# Side-chain swaps in a minibinder against a cyanobacterial SCP2 domain-containing protein

A tryptophan on a β-strand was the most distinctive residue of the site studied here, on an SCP2 domain-containing protein from Cyanobacteriota. Around it lay neighbouring strands, a helical segment and loops bearing both charged and nonpolar side chains. Variants of an 86-residue helical minibinder were ranked against this surface, with a script choosing the swaps and each design compared with the current lead. All structures and effects on binding came from computation rather than experiment.

Target sequence: MDQDEIKRLGASLRQIDPGILSPAKEGITKVWYQGGEPYFDVVVELRHGKIEWFQFTLRGKSISWKPGFLGLQTGKTNELQTDDLTFHPASKLIEHNNQKDHKFIELAGAILQTRADEPIFKQILTLFDAA

Starting binder sequence: MSEEVRREYERLRRRVLRSYRARIRLAEERGEPLPEEVREIYRRVARIVGFAPPQSLEDIERLEEEVREIFAEYGKEDLYEKFREQ

Predicted structure:
């Protein structure tokens, strides 16, 4: 994937209105960005301002993390296998790989880096550095 | 979720499906494939509508605005108006 496509994918990420997400309890926040193509999403859950979980999905591949993981975990989704519309979350069926997909981790990091001016993406990127 | 909110949410989901099927049927009547950007719009719309079930009528209004924004990203505001009519 060339640098122009990486910039385009990153530029396409748009935050979905936080008001749609269930009312946050004190110290709990859900953040969702949808990218400019199907099955491209970044979802983050924070507790008291700290990432409690995140997931990046693009073109049938996923990256996820939560406290206690040994770095970033990669997997695949099954959502590319159907032509019908679905109303399910992107992460409904994720198959985690036995081996990490380091090329996809690098790609996702590069995409998120194009938006690193935004605090949430900067915060996610610290988890890529520690991986 | 209240009965009123559930009813309006179900109405929105049905509108998404009916509108998409109408676009497919129109493409078939013309003997043309469904344009890829139309397929992309509806897949993204369905994701948003399904991902965050609403808790209030205000949330449904917010969902409808997010749906409008997706159509606008593709320059398909006229298609959004047809979607609204379903």
């Amino acid at each position: 994937m060339d640098q122009d496509e990486i910039k385009r994918l990153g530029a396409s990420l748009r935050q979905i209105d936080p008001g749609i997400l269930s009312p946050a309890k004190e110290g709990i926040t859900k953040v969702w960005y949808q990218g400019g193509e199907p099955y491209f999403d970044v979802v983050v859950e924070l507790r008291h301002g700290k990432i409690e979980w995140f997931q990046f999905t693009l073109r049938g591949k996923s990256i996820s993390w939560k406290p206690g993981f040994l770095g970033l975990q990669t997997g695949k989704t099954n959502e590319l296998q159907t032509d019908d519309l679905t109303f399910h979350p992107a992460s409904k069926l994720i198959e985690h790989n036995n081996q990490k997909d380091h090329k996809f981790i690098e790609l996702a990091g590069a995409i998120l880096q194009t938006r690193a001016d935004e605090p949430i993406f900067k915060q996610i990127l610290t988890l890529f550095d520690a991986a | 979720m209240s009965e009123e909110v559930r009813r309006e949410y179900e109405r929105l989901r049905r509108r998404v499906l009916r509108s998409y099927r109408a676009r497919i049927r129109l493409a078939e009547e013309r003997g043309e494939p469904l344009p890829e950007e139309v397929r992309e719009i509806y897949r993204r719309v369905a994701r948003i509508v399904g991902f965050a079930p609403p808790q209030s009528l205000e949330d449904i209004e917010r969902l409808e605005e997010e749906v409008r924004e997706i159509f606008a990203e593709y320059g398909k505001e006229d298609l959004y108006e047809k979607f609204r009519e379903q």

In the starting model, the binder's second helix ran across the target's Trp32, Gln34 and Pro38. Its third helix faced the target's Arg14, Ile16, Asp17 and Ile20, while its first rested against the target loop carrying Leu85 and Phe87.

## Arg62Pro

Arg62Pro, in the binder's third helix, was expected to reduce affinity. The arginine had lain against the target's Asp17, Gly19 and Ile20, forming a salt bridge with Asp17 and a hydrogen bond to the Gly19 backbone. With proline, the binder could not be placed reliably. Proline lacks the charge and hydrogen-bond donors of arginine and also tends to distort helices, so either effect could have contributed.

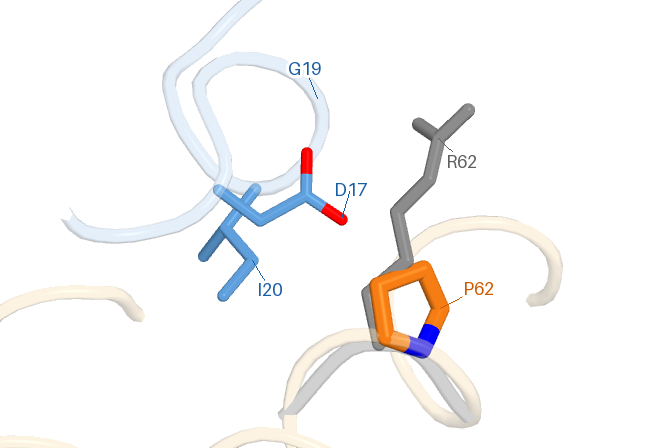
Arg62Pro laid onto the earlier design's pose, with the old side chain in gray, the new one in orange and the target's Asp17, Gly19 and Ile20 in blue. Here and below, any dashes link polar atoms that lie close in one sampled model; the text goes by what most predictions agree on, which may be fewer bonds.

## Arg62Ser

The Arg62Ser design also ranked lower than the starting binder, which remained the current lead. No dependable complex emerged. Serine is less disruptive to a helix than proline, but it is short and neutral. Taken together, the two swaps suggested that this lead benefited from arginine's reach and charge near the target's Asp17, although the poor helix-forming tendency of both replacements may also have mattered.

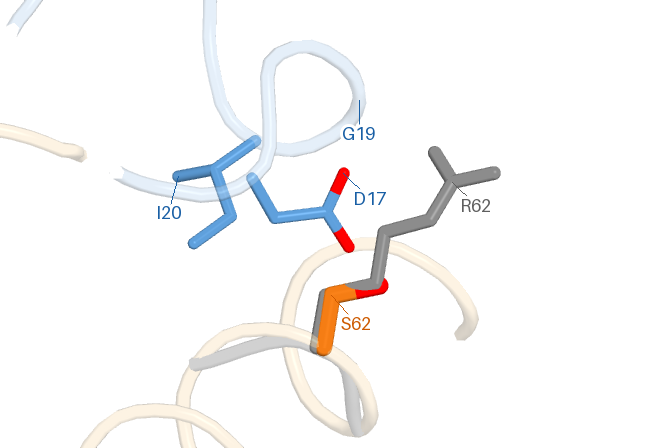
Arg62Ser superimposed on the earlier design's pose, beside the target's Asp17, Gly19 and Ile20.

## Ile48Leu

With Ile48Leu in the second helix, the modelled interaction got stronger, and this design became the current lead. Isoleucine had touched the target's Ile16, Trp32 and Gln34, whereas leucine kept only Ile16 and Trp32. The binder's Arg44 also lost its close packing against target Gln34, so added contacts did not explain the gain. Leucine is equally large and nonpolar but branches farther from the backbone, which may have suited both the helix and this hydrophobic patch.

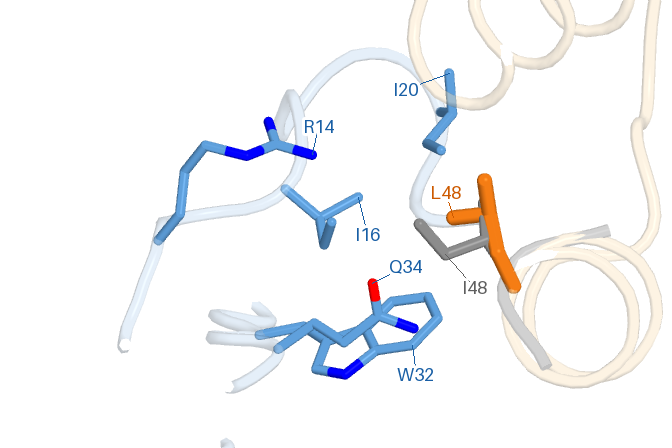
Ile48Leu among the target's Arg14, Ile16, Ile20, Trp32 and Gln34.

## Glu66Asp

The Glu66Asp design was expected to be a much weaker binder. From the third helix, the glutamate had formed a salt bridge with the target's Arg14, rested against Ile16 and Asp17, and hydrogen-bonded to the Asp17 backbone despite that residue's like charge. The variant had no well-defined binding position. Aspartate keeps the charge but is one methylene shorter, which suggested that the carboxylate had to reach a particular spot.

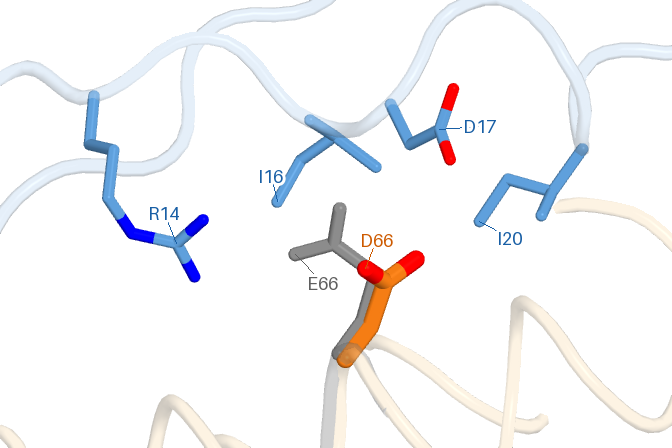
Glu66Asp laid onto the earlier design's pose, with the target's Arg14, Ile16, Asp17 and Ile20.

## Glu66Val

Glu66Val made the design far less likely to bind, by the model, and left its placement uncertain. Valine might offer nonpolar surface to the target's Ile16, but it cannot reproduce glutamate's bonds to Arg14 and the Asp17 backbone. Hydrophobic contact was apparently no substitute for these polar interactions.

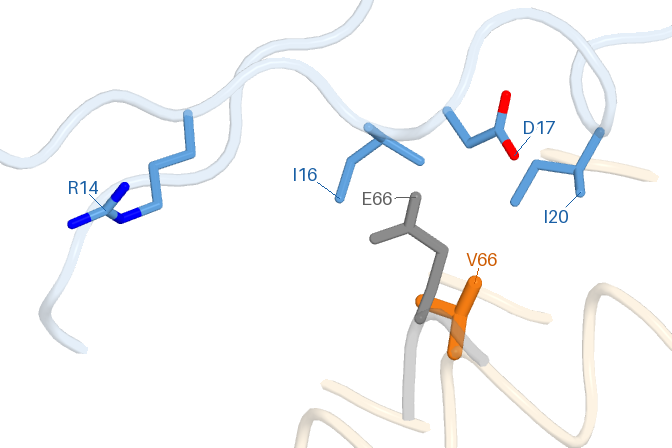
Glu66Val near the target's Arg14, Ile16, Asp17 and Ile20.

## Arg47Lys + Leu48Arg

Arg47Lys + Leu48Arg, at adjacent positions in the second helix, ranked far below the current lead. The binder's Arg47 had formed salt bridges with the target's Asp41 and Glu79, and Leu48 had sat against target Ile16 and Trp32. No trustworthy arrangement was predicted after the swaps. Putting a charge on the hydrophobic patch was a plausible cause, but lysine also has fewer hydrogen-bonding options than arginine, and the two effects could not be separated.

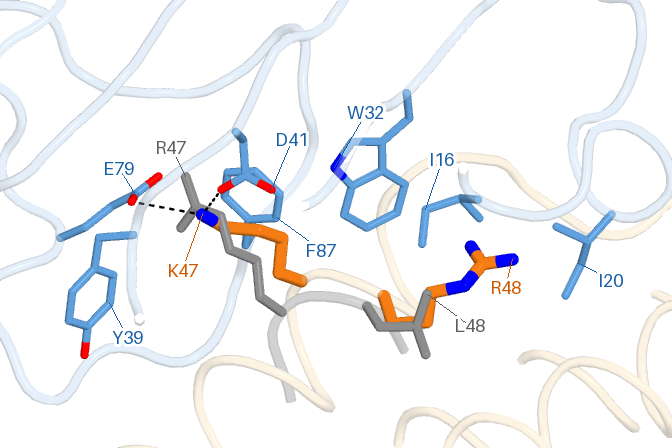
Arg47Lys + Leu48Arg with nearby target residues, including Ile16, Trp32, Asp41 and Glu79.

## Glu66Lys

Reversing a charge with Glu66Lys was expected to reduce affinity sharply. The model did not settle on a complex. Lysine would probably repel the target's Arg14, which glutamate had attracted, and it cannot accept a backbone hydrogen bond. Any attraction to the target's Asp17 seemed insufficient to compensate.

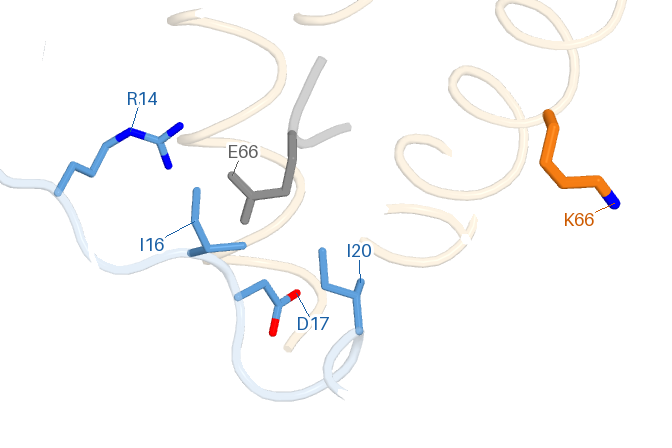
Glu66Lys overlaid on the earlier design's pose, beside the target's Arg14, Ile16, Asp17 and Ile20.

## Phe51Ile

The modelled interaction got weaker with Phe51Ile, at the end of the second helix. The phenyl ring had contacted the target's Trp32, Val43 and Pro89, while the isoleucine design could not be positioned with confidence. Isoleucine is also hydrophobic, but it is shorter and branches next to the backbone, so it may have lacked the reach or shape for this surface.

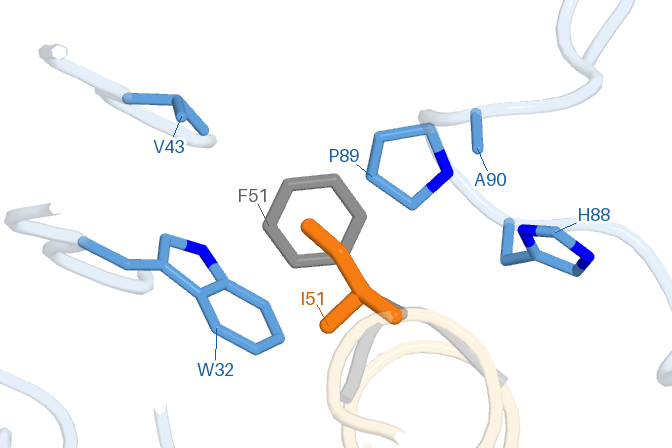
Phe51Ile with the target's Trp32, Val43, His88, Pro89 and Ala90.

## Ala46Gly

Ala46Gly was expected to give a far weaker binder. The alanine methyl, on the second helix, had nestled against the target's Leu85 and Phe87, and without it the binding geometry was unresolved. Glycine both removes that nonpolar contact and makes a helix more flexible, either of which could account for so large an effect from so small a change.

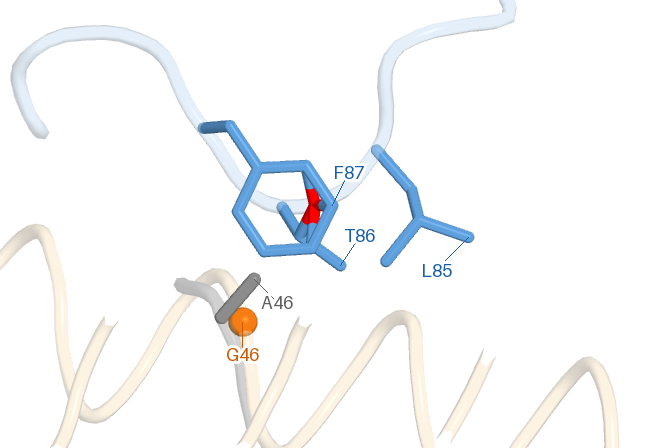
Ala46Gly beside the target's Leu85, Thr86 and Phe87.

## Glu66Gln

The Glu66Gln design ranked much lower, leaving the Ile48Leu design as the current lead. Again, no reliable complex was obtained. Glutamine has nearly the length of glutamate and can hydrogen-bond, but it cannot form a salt bridge with the target's Arg14. Alongside the aspartate, valine and lysine results, this implied that binder position 66 needed negative charge and full reach together.

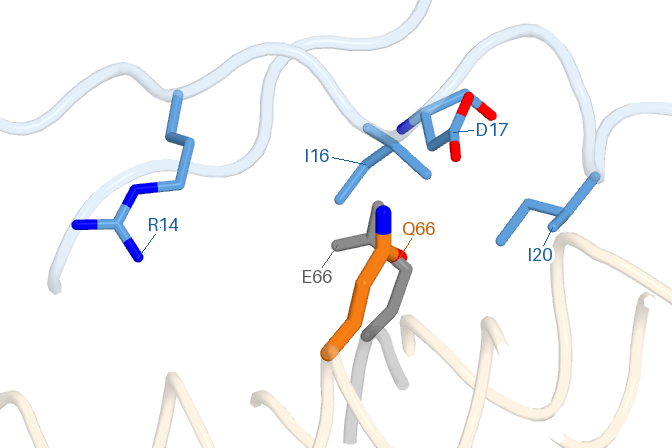
Glu66Gln with the target's Arg14, Ile16, Asp17 and Ile20.

## Glu40Asp + Arg43Lys

Glu40Asp + Arg43Lys was expected to enhance affinity, and both second-helix swaps were carried forward. Aspartate touched the target's Pro38 as glutamate had, and lysine retained arginine's contacts with target Pro38 and Tyr39. Nearby, the binder's Arg44 regained its close fit against target Gln34. Smaller side chains of unchanged charge may have let the helix settle against this loop, though neither swap could be credited alone.

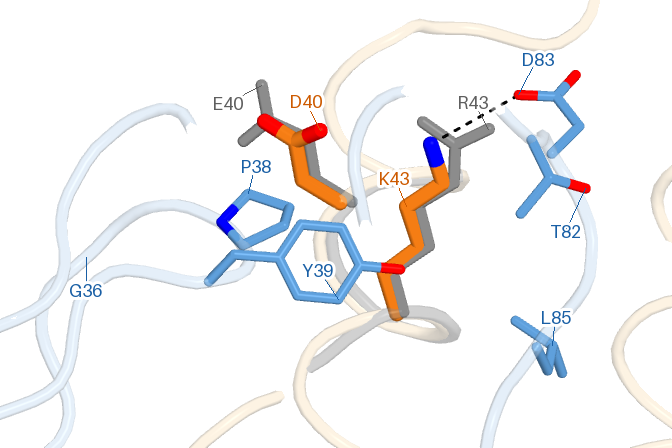
Glu40Asp + Arg43Lys with target residues including Pro38, Tyr39 and Asp83.

## Arg44Tyr + Gly50Val

With Arg44Tyr + Gly50Val, both in the second helix, the design was much less likely to bind, by the model. The binder's Arg44 had stretched along the target's Gln34, Gly36, Glu37 and Pro38, hydrogen-bonding to Gln34 and the Gly35 backbone. Binder Gly50 had only grazed target Phe87. The variant's position on the target was uncertain. A rigid tyrosine probably could not follow the loop as arginine did, but the added bulk of valine may also have interfered.

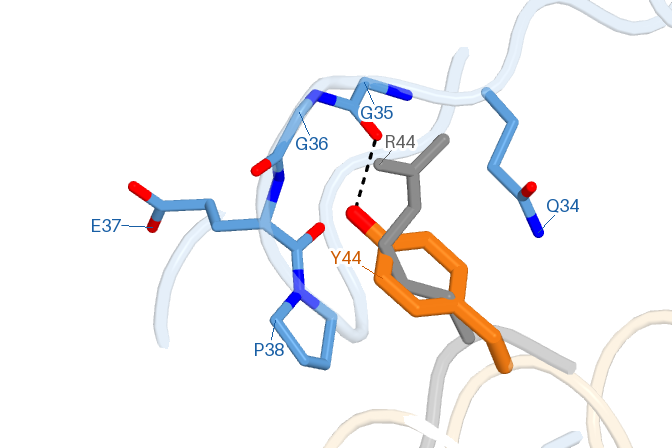
Arg44Tyr beside the target's Gln34, Gly35, Gly36, Glu37 and Pro38.

## Phe51Met

Phe51Met left predicted affinity about unchanged, and the current lead was kept. In that lead, phenylalanine met the target's Trp32, Pro89 and Ala90, of which methionine retained only Trp32. Contacts from binder Arg47 to target Tyr39 and from binder Val49 to target Phe87 also disappeared. Set against the isoleucine result, this suggested that a long, flexible nonpolar chain could stand in for the ring.

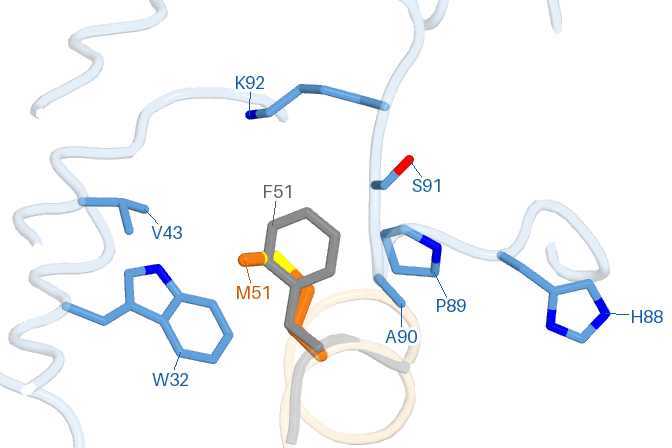
Phe51Met among target residues including Trp32, Val43, Pro89 and Ala90.

## Pro53Val

The Pro53Val design was expected to be a stronger binder and became the current lead. Proline, in the loop after the second helix, had made no consistent contact with the target. Valine rested against the target's Ser22 and formed a main-chain hydrogen bond with the backbone of Ile20. Proline has no amide hydrogen and restricts the backbone, so replacing it plausibly allowed this pairing.

Elsewhere, binder Gln55 reached target Pro23, and target Ile20 gained a contact with binder Leu63 while losing one with binder Arg62. The binder's Arg47 and Val49 no longer touched the target's Tyr39 and Phe87, respectively.

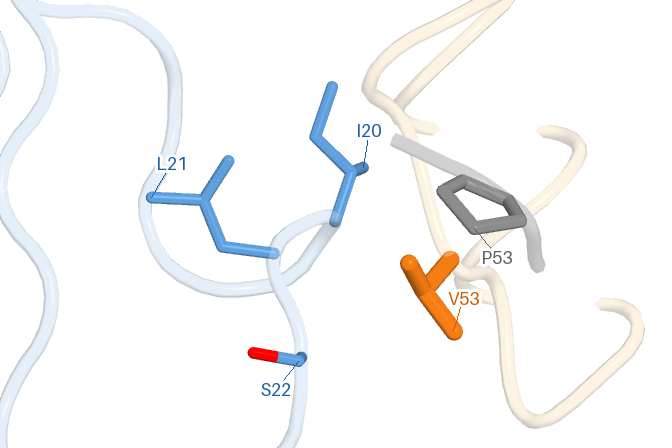
Pro53Val alongside the target's Ile20, Leu21 and Ser22.

## Tyr42Gly + Gln55Ile

Tyr42Gly + Gln55Ile ranked about level with the current lead and was not retained. Position 42, in the binder's second helix, only brushed the target's Leu85 as either tyrosine or glycine. In the binder's loop, isoleucine lost glutamine's contact with target Pro23, and a salt bridge between binder Arg39 and target Asp83 also disappeared. These contacts seemed dispensable, although opposing effects of the two swaps could not be excluded.

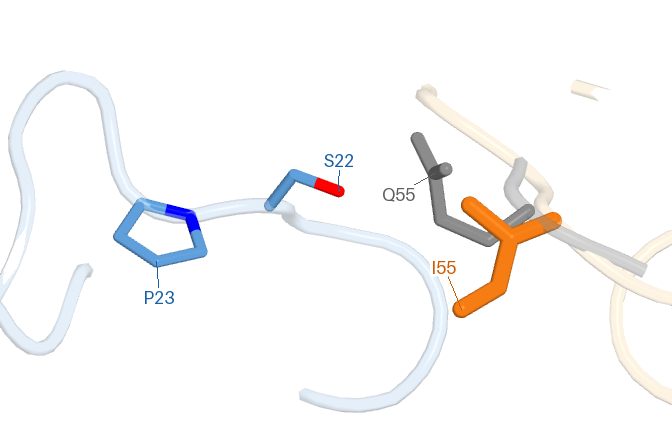
Gln55Ile near the target's Ser22 and Pro23.

## Leu48Tyr

Leu48Tyr made the modelled interaction much weaker. Leucine had fitted against the target's Ile16 and Trp32, whereas the tyrosine design yielded no credible placement. The larger ring and its polar hydroxyl may have been too much for a patch that had accommodated isoleucine and leucine. The earlier design with arginine here was consistent with that reading, though it carried a second swap.

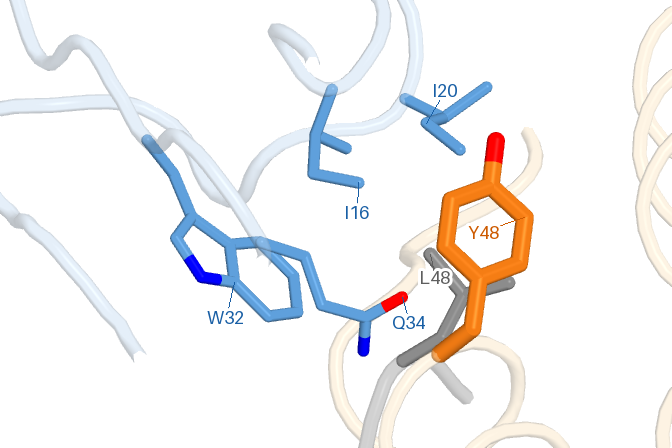
Leu48Tyr with the target's Ile16, Ile20, Trp32 and Gln34.

## Val49Tyr + Phe51Met

Val49Tyr + Phe51Met was expected to enhance affinity, and both second-helix swaps joined the current lead. Neither valine nor tyrosine at binder position 49 held a persistent target contact. Methionine kept phenylalanine's contact with target Trp32 and exchanged Pro89 for Ala90. Binder Ala46 now met target His88, and binder Arg47 hydrogen-bonded to the backbone of target Pro89 and Ala90 while giving up its salt bridge with Glu79. The binder's Ala52 and Gln55 lost their respective contacts with the target's Ile20 and Pro23.

Phe51Met alone had been neutral on an earlier lead, so the gain may have come from the tyrosine, the combination or the changed background. A shift of the helix toward the target's His88–Ala90 loop was a possible explanation, but the contacts showed no direct role for the tyrosine.

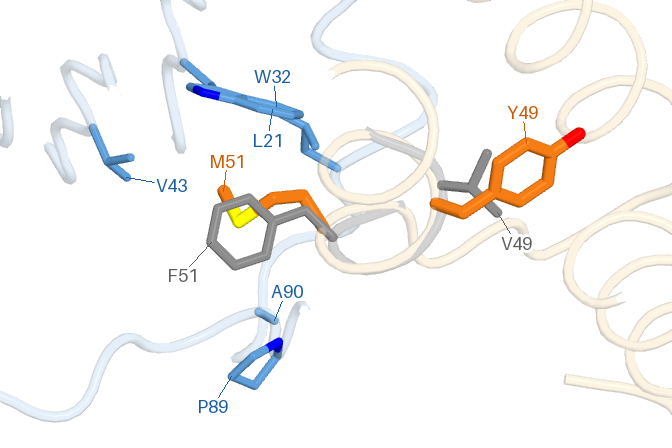
Val49Tyr + Phe51Met with the target's Leu21, Trp32, Val43, Pro89 and Ala90.

## Glu40Asp + Arg43Lys + Ile48Leu + Val49Tyr + Phe51Met + Pro53Val

The design carrying these six swaps ranked highest overall. It was expected to be a far stronger binder than the starting sequence, and its interface was predicted with confidence.

Final binder sequence: MSEEVRREYERLRRRVLRSYRARIRLAEERGEPLPEEVRDIYKRVARLYGMAVPQSLEDIERLEEEVREIFAEYGKEDLYEKFREQ

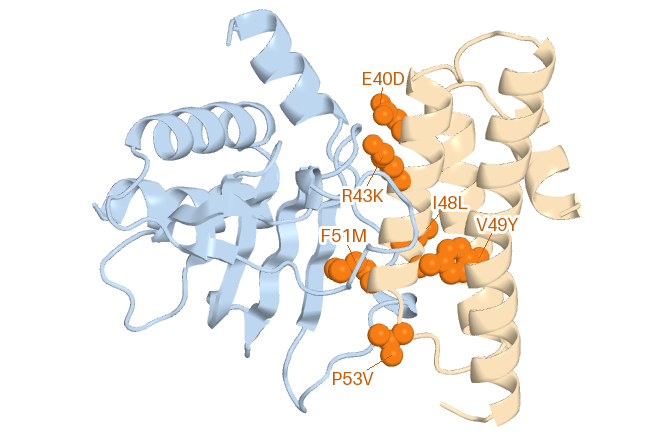
The whole final complex, with the target in pale blue, the binder in pale orange and the side chains that differ from the start as orange spheres.

## What the predictions favored

At the centre of the site, the predictions favored nonpolar side chains of the appropriate shape around the target's Trp32. Leucine did best at binder position 48, and phenylalanine or methionine suited position 51. Alanine at binder position 46 provided a small nonpolar contact with target Leu85.

Around this centre, the clearest preference was for glutamate at binder position 66, reaching the target's Arg14 and Asp17 backbone. The leading designs also kept Arg44 along the target's Gln34–Pro38 segment and Arg47 beside target Asp41, although both were changed only in paired swaps. Binder Arg62 was preferred in the starting design, even though it held no steady contact in the final one. Valine at binder position 53 allowed backbone pairing with target Ile20, while binder Asp40 with Lys43, and Tyr49 with Met51, were favored as pairs.

The predictions argued against shortening, neutralizing or reversing the charge of binder Glu66, and against bulky or charged residues at position 48. They also disfavored isoleucine at 51, glycine at 46, and proline or serine at 62.